# Editing a nanobody against a HAD family hydrolase

The target is a HAD family hydrolase: MAILISFDIDGTLEVGDPPGVLTLDMMRSAQDKGCWIGSCSDRTLSGQRDLWEHHDIRVDFVAAKPMLREIMSRFKADGYYHIGDREDLDKRYALDAGFEFLWPHEAILMPWFLSDDNPERP

The starting nanobody, numbered sequentially along its chain, is: EVQLLESGGGEVQPGGSLRLSCAASGFTLSDYNMHWYRQAPGKQREWVSTIFTLGNTLYAESVKGRFTISRDNAKNTLYLQMSSLRAEDTAVYYCARLDEERPGLAVWGQGTLVTVKP

Here is the predicted structure of the unmutated complex.
């Protein structure tokens, strides 16, 4: 089952400004599990790409928040999820595009982010 | 006042079935992502299942294919249909609304105990 996960940066990821609760290792874990991952942010597209290059994360897409429906058309997935920290921006754009929306504190416990090197977690 | 109340727990033999309910009051359940969690004695609380606002569902691998999350919007009630129950499913089950900008606004129920007998 393929899942697509779109991440806001600021307020959501540890590398954002302000920093959020989701870590880059969580993004890597989701990617290792076969999820499509990418960012969807108010930062410029080039700024998002530069950030990922700096941290050695090969994302599948970068986007502005109004582009989520276009992202959905580019990738075939069984579920489309956007994680962000703003109701008036992240949640609204996600739900309008047909993405499910999660707050960062809600998303942090999803199985997409569990490490495979911890076998005591079922 | 926002409240969640779980019910439907009890004792069951291995391979048995139970249906848990979570009655919501003070908000419209279908406007939020709704979650089930469980906590076994001496263990950390673990995520079980989610039903999202647009209707997608997700399950922990340990319960996938055996548990079904659903909701009845007219009754403002969340459900967890459990089947093929195993001893390791013994836990207190909680429903939760975590769909808020701040974690301190999370709403949890008091929990309902499910015991799967050996």

All structures and binding effects described here are computed predictions, not measurements.

## F52W and D99T

How does the starting nanobody respond to F52W in CDR2 and D99T in CDR3?

Predicted binding is weaker, so the start remains the running best. W52 keeps the phenylalanine's contacts with target Y81, E100 and L102 and adds M110 and W112, but binder G55 and N56 lose their backbone hydrogen bonds to target E100. The larger ring may displace the loop. T99 also gives up a salt bridge to target K91 and a hydrogen bond to target W103, so either edit could be responsible.

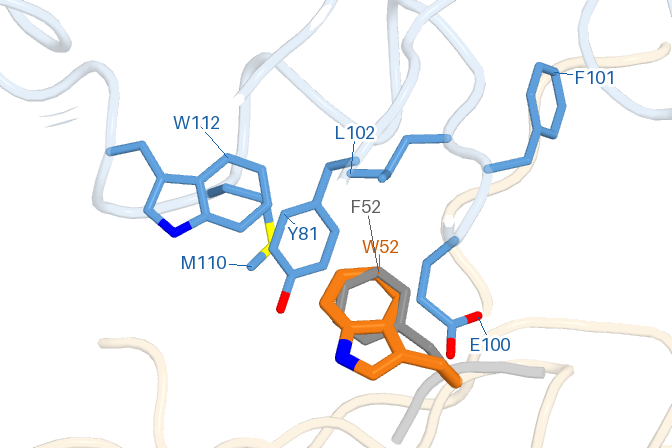
F52W near target Y81, L102, M110 and W112, with the old side chain gray, the new one orange and target residues blue. The close-ups each come from a single predicted structure, whose polar contacts are dashed; the text goes by what most predictions agree on, which may be fewer bonds.

## L54D, E100A and R102Q

What follows from L54D in CDR2 with E100A and R102Q in CDR3?

The design ranks far worse. It has no reliable modelled pose, leaving only the old contacts as evidence. Binder L54 rests against target L95, G98 and E100, while binder E100 bonds to target H105 through its backbone and binder R102 only grazes it. Aspartate at 54 plausibly replaces nonpolar packing with repulsion from target E100.

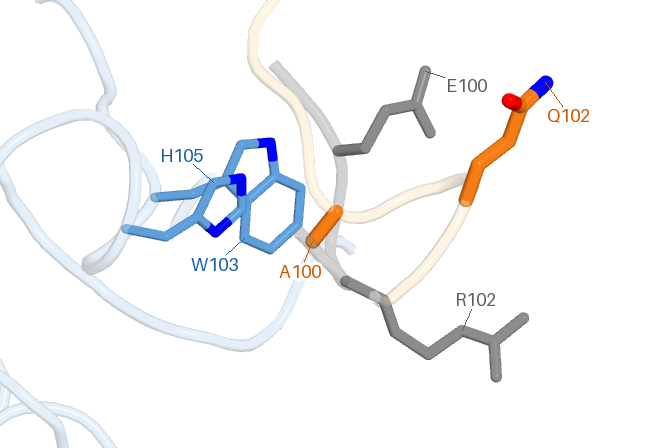
E100A and R102Q laid onto the earlier pose, near target W103 and H105.

## T53N and D99I

What happens when the binder takes T53N and D99I?

Predicted binding is about the same, and neither edit is kept. N53 retains the backbone hydrogen bond to target E100 and adds contact with target L95. I99 loses the aspartate's bonds to target K91 and W103, but also removes a negative charge near target E106. These changes may offset each other or simply matter little.

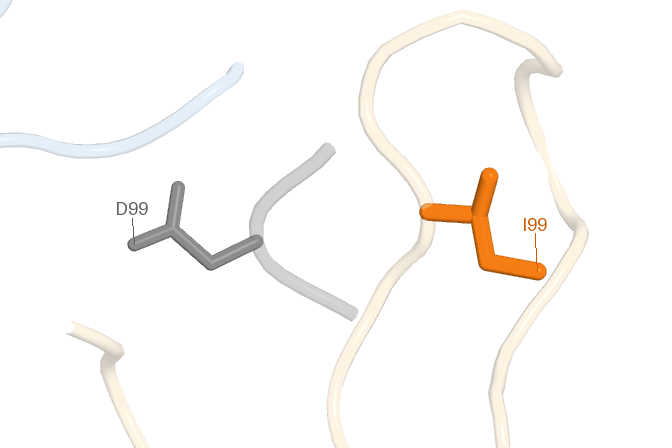
D99I with the old binder laid onto the new pose and no target residue near enough to draw.

## F52Q and L54N

How does the design fare with two amides in CDR2, F52Q and L54N?

It is predicted to bind far more weakly, and its placement is uncertain. The original F52 lies against target Y81, E100 and L102, and L54 against target L95, G98 and E100. Polar amides probably cover these largely nonpolar patches poorly, though their separate effects are unknown.

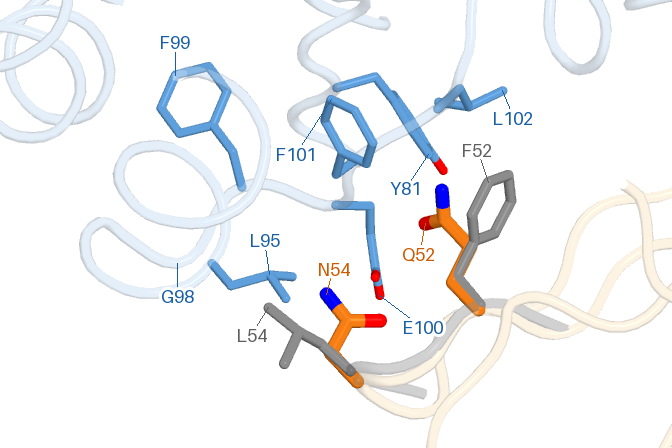
F52Q and L54N laid onto the earlier pose, among target Y81, L95, E100 and L102.

## L98I, L105S and A106F

What do L98I, L105S and A106F do together in CDR3?

Predicted binding is stronger, and all three pass into the new running best. I98 stays against target E106, trading a backbone hydrogen bond to target H105 for contact with W103. F106 reaches target E106, where alanine had no lasting contact, and binder position 105 has no steady partner before or after. The added packing may explain the gain, which comes even though binder D99 loses its bonds to target K91 and W103. That aspartate also no longer sits near the like charge of target E106.

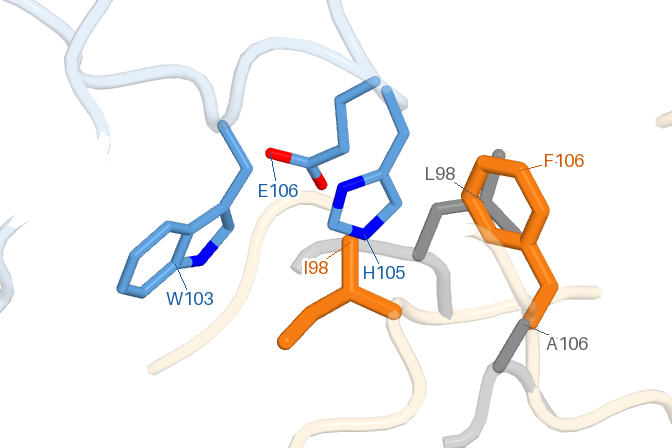
L98I and A106F beside target W103, H105 and E106.

## T50V, L54E and F106V

Where do T50V, L54E and F106V leave the binder?

It is far inferior to the running best by the score, and no dependable pose emerges. Binder T50 only brushes target M110, whereas L54 fits against target L95 and G98 through E100, and F106 covers target E106. An acid beside target E100 is a likely liability, although losing the ring at binder position 106 could contribute.

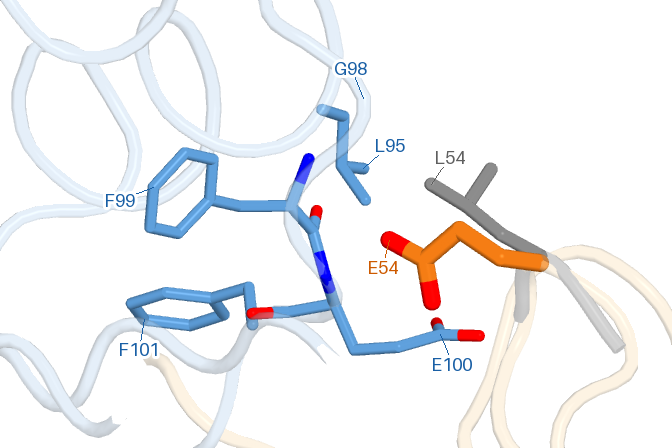
L54E laid onto the earlier pose, beside target L95, G98, F99 and E100.

## L54D and I98V

What is the effect of pairing L54D with I98V in the binder?

The pair is predicted to bind far worse. V98 keeps the isoleucine's contacts with target W103 and E106. D54, however, loses the leucine's packing and puts a negative charge near target E100, whose hydrogen bonds to the backbone of binder residues 53 through 56 disappear. This suggests that repulsion and lost packing together unseat CDR2.

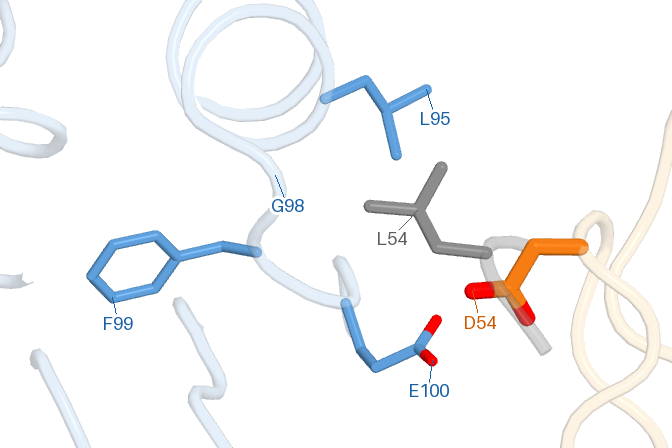
L54D beside target L95, G98, F99 and E100.

## T53S and S105K

How does a binder carrying T53S and S105K compare?

It ranks about level with the running best, which stays in place. S53 loses the backbone hydrogen bond to target E100 and only skims that residue and target L95. K105, like the serine, finds no stable partner. One bond at this edge of the CDR2 contact appears dispensable.

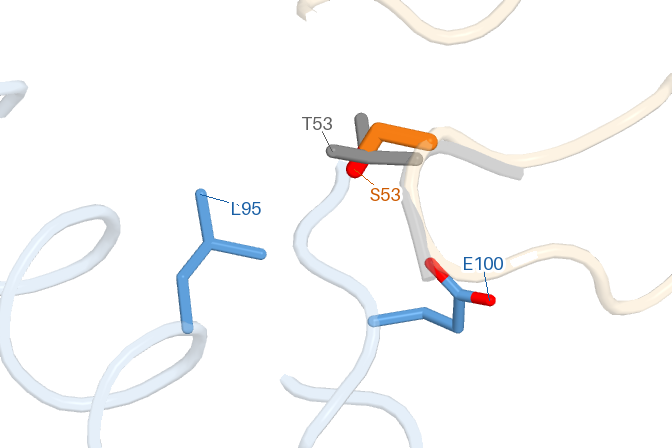
T53S near target L95 and E100.

## T53N and L58I

Do T53N and L58I in CDR2 change the prediction?

Predicted binding is essentially unchanged, and the edits are dropped. N53 again reaches target L95, while I58 adds target Y81 to the leucine's contact with W112. Binder D31 gains a backbone hydrogen bond to target K91, and binder N56 loses a hydrogen bond to target E100. The gains and the loss may roughly cancel.

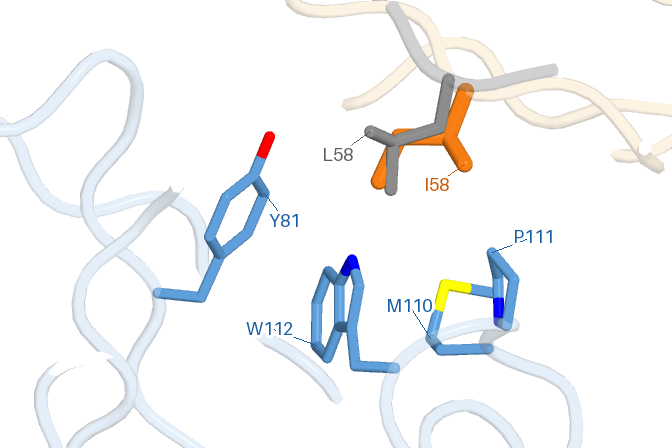
L58I near target Y81, M110, P111 and W112.

## N33K and H35I

What comes of N33K and H35I in CDR1?

Predicted binding is much weaker. Both original residues hydrogen-bond to target E106. K33 forms a salt bridge there and keeps the bond to the backbone of target F101, but I35 has no lasting contact. Binder Y37, W47 and F106 also separate from target L109, M110 and E106, respectively. A salt bridge apparently cannot replace the close fit of the original polar pair.

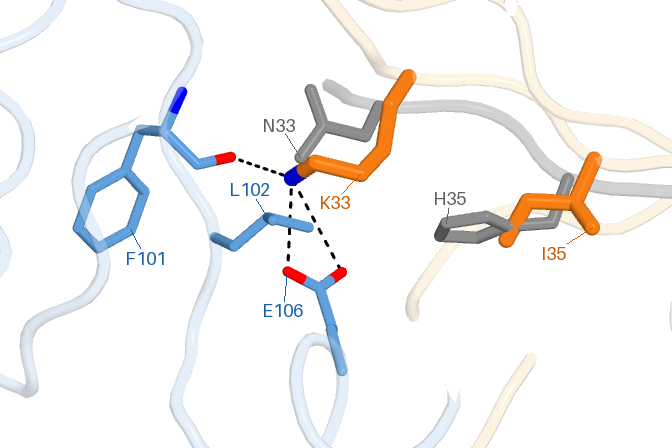
N33K and H35I near target F101, L102 and E106.

## I98P and S105L

How does CDR3 take I98P together with S105L?

The design is predicted to bind about as well, so the running best stands. P98 still meets target W103 and E106, suggesting that this site accepts varied nonpolar shapes. The backbone of L105 bonds to target H105, which binder F106 now touches too, while binder Y37 loses contact with target L109.

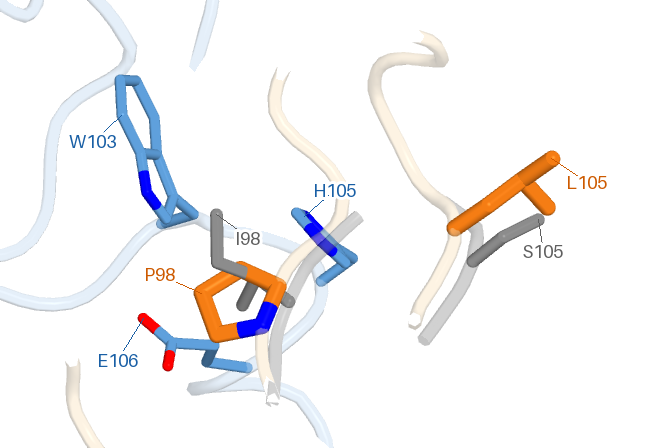
I98P and S105L beside target W103, H105 and E106.

## N33W, F52L and L58V

What results from the binder edits N33W, F52L and L58V?

The design ranks far worse and cannot be placed reliably on the target. Bulky tryptophan is unlikely to reproduce the hydrogen bonds from N33 to target F101 and E106. The other edits shrink side chains that meet target Y81, L102 and W112. Crowding and lost packing are both possible causes.

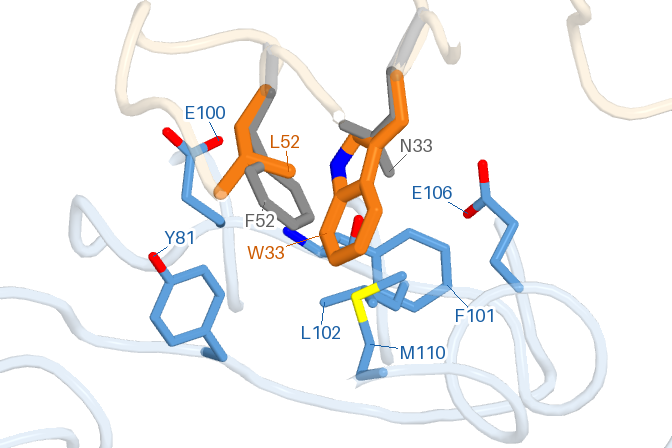
N33W and F52L laid onto the earlier pose, near target Y81, F101, L102 and E106.

## T50L and L54I

How do the aliphatic edits T50L and L54I play out in CDR2?

The nanobody is predicted to bind more weakly. L50 makes fuller contact with target M110 than threonine does. I54 retains most of the leucine's contacts but loses target F99, and binder T53 loses its backbone bond to target E100. Branching nearer the backbone may fit position 54 less well, though T50L could share the blame.

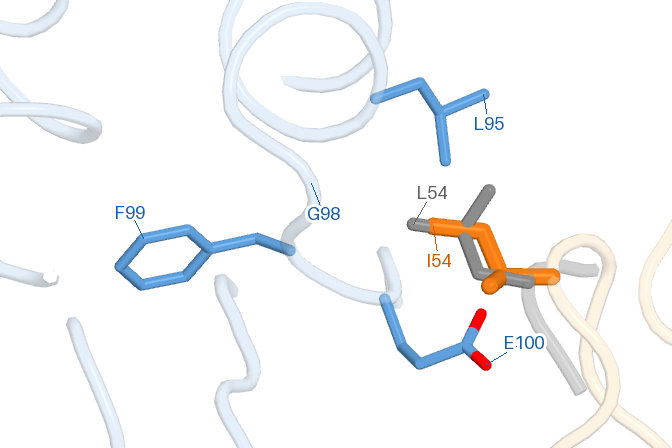
L54I beside target L95, G98, F99 and E100.

## L58E and I98V

What happens with L58E in CDR2 and I98V in CDR3?

This design is predicted to bind more tightly and becomes the running best. E58 keeps the leucine's contact with target W112, adds a hydrogen bond to it and reaches target M110. Glutamate can lay its methylenes against a nonpolar surface while accepting a bond from an indole NH. Binder W47, F52 and T53 also gain contact with target L109, W112 and L95, respectively, although binder N56 loses a bond to target E100. V98 still meets target W103 and E106, so the contacts point toward L58E without isolating it.

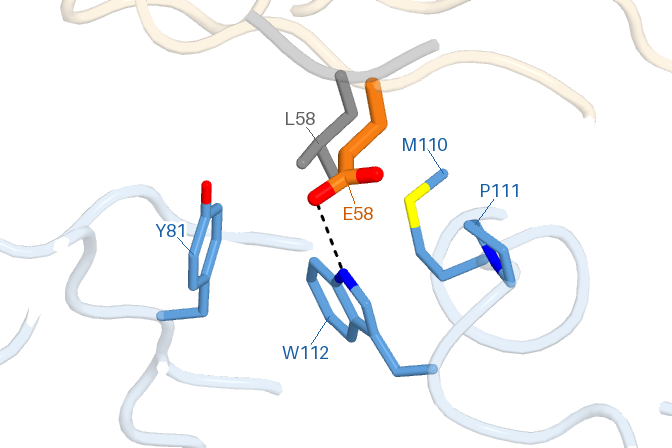
L58E near target Y81, M110, P111 and W112.

## E58L and F106L

How does the binder respond to E58L combined with F106L?

It ranks worse. Restoring L58 removes the hydrogen bond to target W112 and the contact with M110, and the packing just gained by binder W47, F52 and T53 goes too. L106 fails to maintain the phenylalanine's contacts with target H105 and E106. Either set of losses could explain the decline.

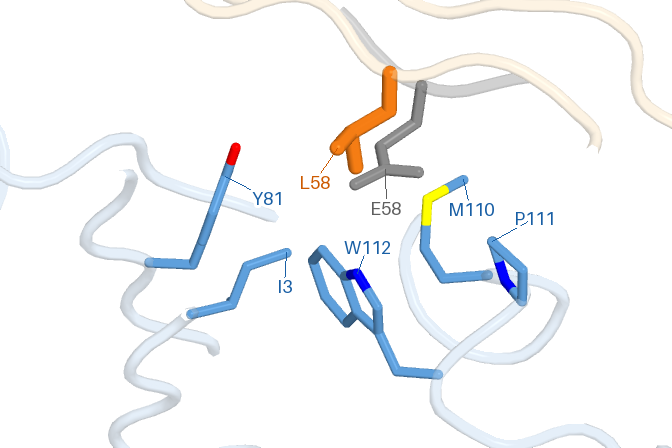
E58L near target Y81, M110, P111 and W112.

## N33S and E58D

What does shortening two binder side chains through N33S and E58D do?

Predicted binding becomes far weaker. S33 loses the asparagine's hydrogen bonds to target F101 and E106 and scarcely reaches either. D58 still bonds to target W112, but lies against P111 instead of M110 and W112. Reach seems to matter at one or both positions, even when polarity and charge are preserved.

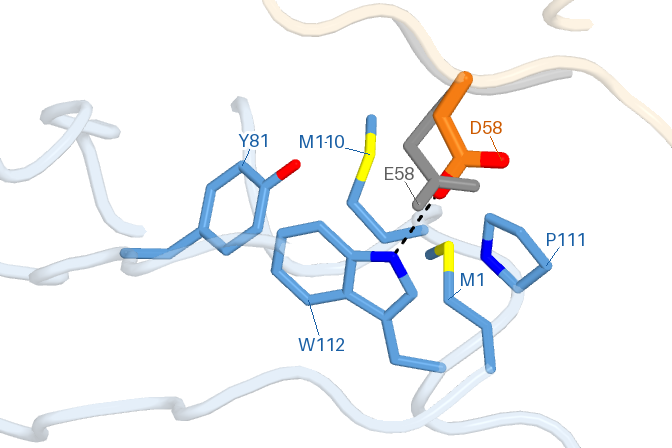
E58D near target Y81, M110, P111 and W112.

## N56R, V98A and S105L

Where does a binder with N56R, V98A and S105L rank?

It roughly ties with the running best and is not carried forward. R56 keeps the asparagine's contacts with target Y81 and E100, touches target G79 and bonds to the backbone of target D78. A98 and L105 preserve their predecessors' contacts, and binder E100 gains a salt bridge to target K91. The contacts do not explain why these additions bring no gain.

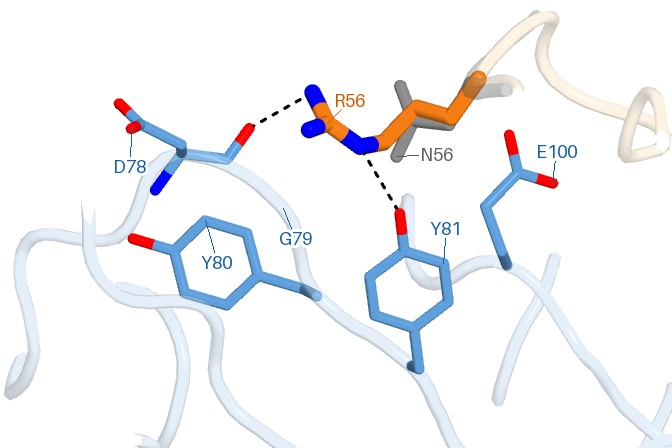
N56R beside target D78, G79, Y81 and E100.

## F52R, L54V and N56R

What is the outcome of F52R, L54V and N56R in CDR2?

The design is far inferior by the score, with no trustworthy pose. R52 puts a charge where phenylalanine meets target Y81, E100, L102, M110 and W112, and V54 shortens the side chain facing target L95. Because N56R is tolerated in the previous combination, the edits at 52 and 54 are the likelier causes.

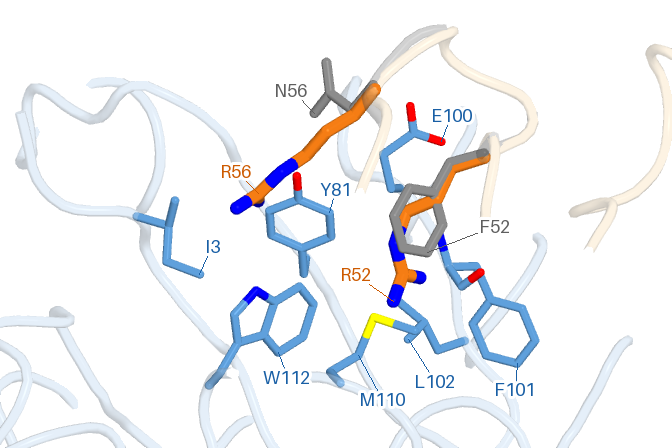
F52R and N56R laid onto the earlier pose, near target Y81, E100, L102 and W112.

## D31M, N33I and L54I

How do D31M, N33I and L54I affect the nanobody?

It is predicted to bind much more weakly. M31 gives up only a glancing contact with target K91. I33 touches target L102 and E106 but cannot make the asparagine's hydrogen bonds. I54 keeps its backbone bond to target E100 yet loses the leucine's packing, and binder G55 loses its own bond to that glutamate. The changes at 33 and 54 probably dominate.

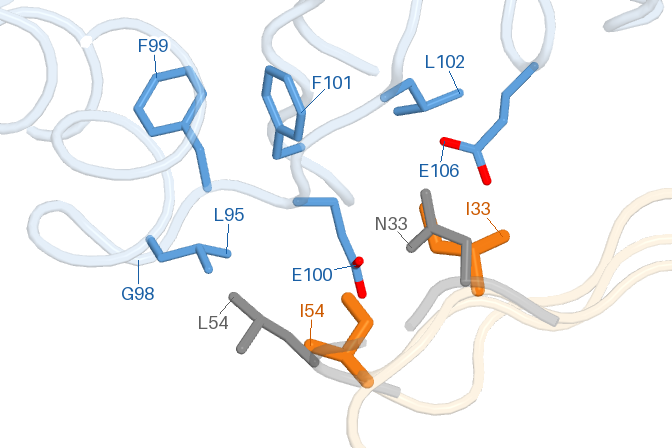
N33I and L54I near target L95, E100, F101, L102 and E106.

## What this target wants from a binder

The best design overall carries L58E, L98V, L105S and A106F relative to the start. It ranks far better than the start, and its interface is modelled with confidence.

Its sequence is: EVQLLESGGGEVQPGGSLRLSCAASGFTLSDYNMHWYRQAPGKQREWVSTIFTLGNTEYAESVKGRFTISRDNAKNTLYLQMSSLRAEDTAVYYCARVDEERPGSFVWGQGTLVTVKP

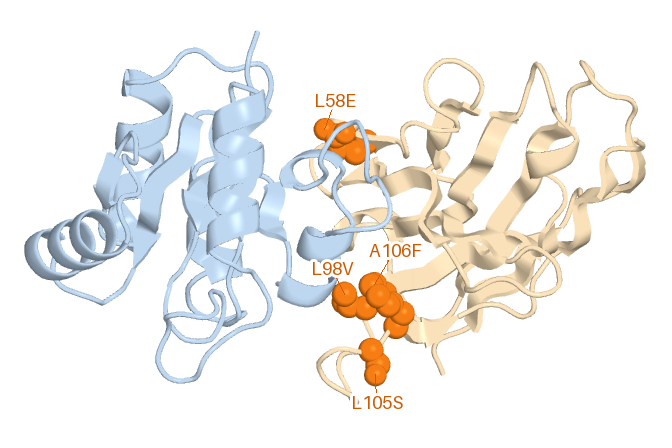
The final complex, with the target pale blue, the binder pale orange and side chains that differ from the start as orange spheres.

The predictions favor a CDR2 that holds target E100 through backbone hydrogen bonds from residues 53 through 56, supported by two nonpolar side chains. Binder F52 spreads across target Y81, L102, M110 and W112, and binder L54 fits against target L95, G98 and F99. In CDR1, they favor the polar pair N33 and H35, both bonding to target E106, with N33 also reaching the backbone of target F101. Framework Y37 and W47 supply aromatic packing along target L109 through P111.

The improved designs add a ring at binder position 106, against target H105 and E106, and then a glutamate at 58, long enough to both touch and bond to target W112. Each arrives with other edits, so its individual value is inferred. Binder position 98 appears to accept several compact nonpolar residues, and 53, 56, 99 and 105 show some latitude.

The predictions argue most consistently against an acid at binder position 54, beside target E100, and against changing the size or chemistry of binder N33, F52 or L54. Every design that alters one of these three ranks lower, though always with accompanying edits. Extra contacts, even salt bridges, do not by themselves bring stronger predicted binding, and the designs that gain leave this core intact.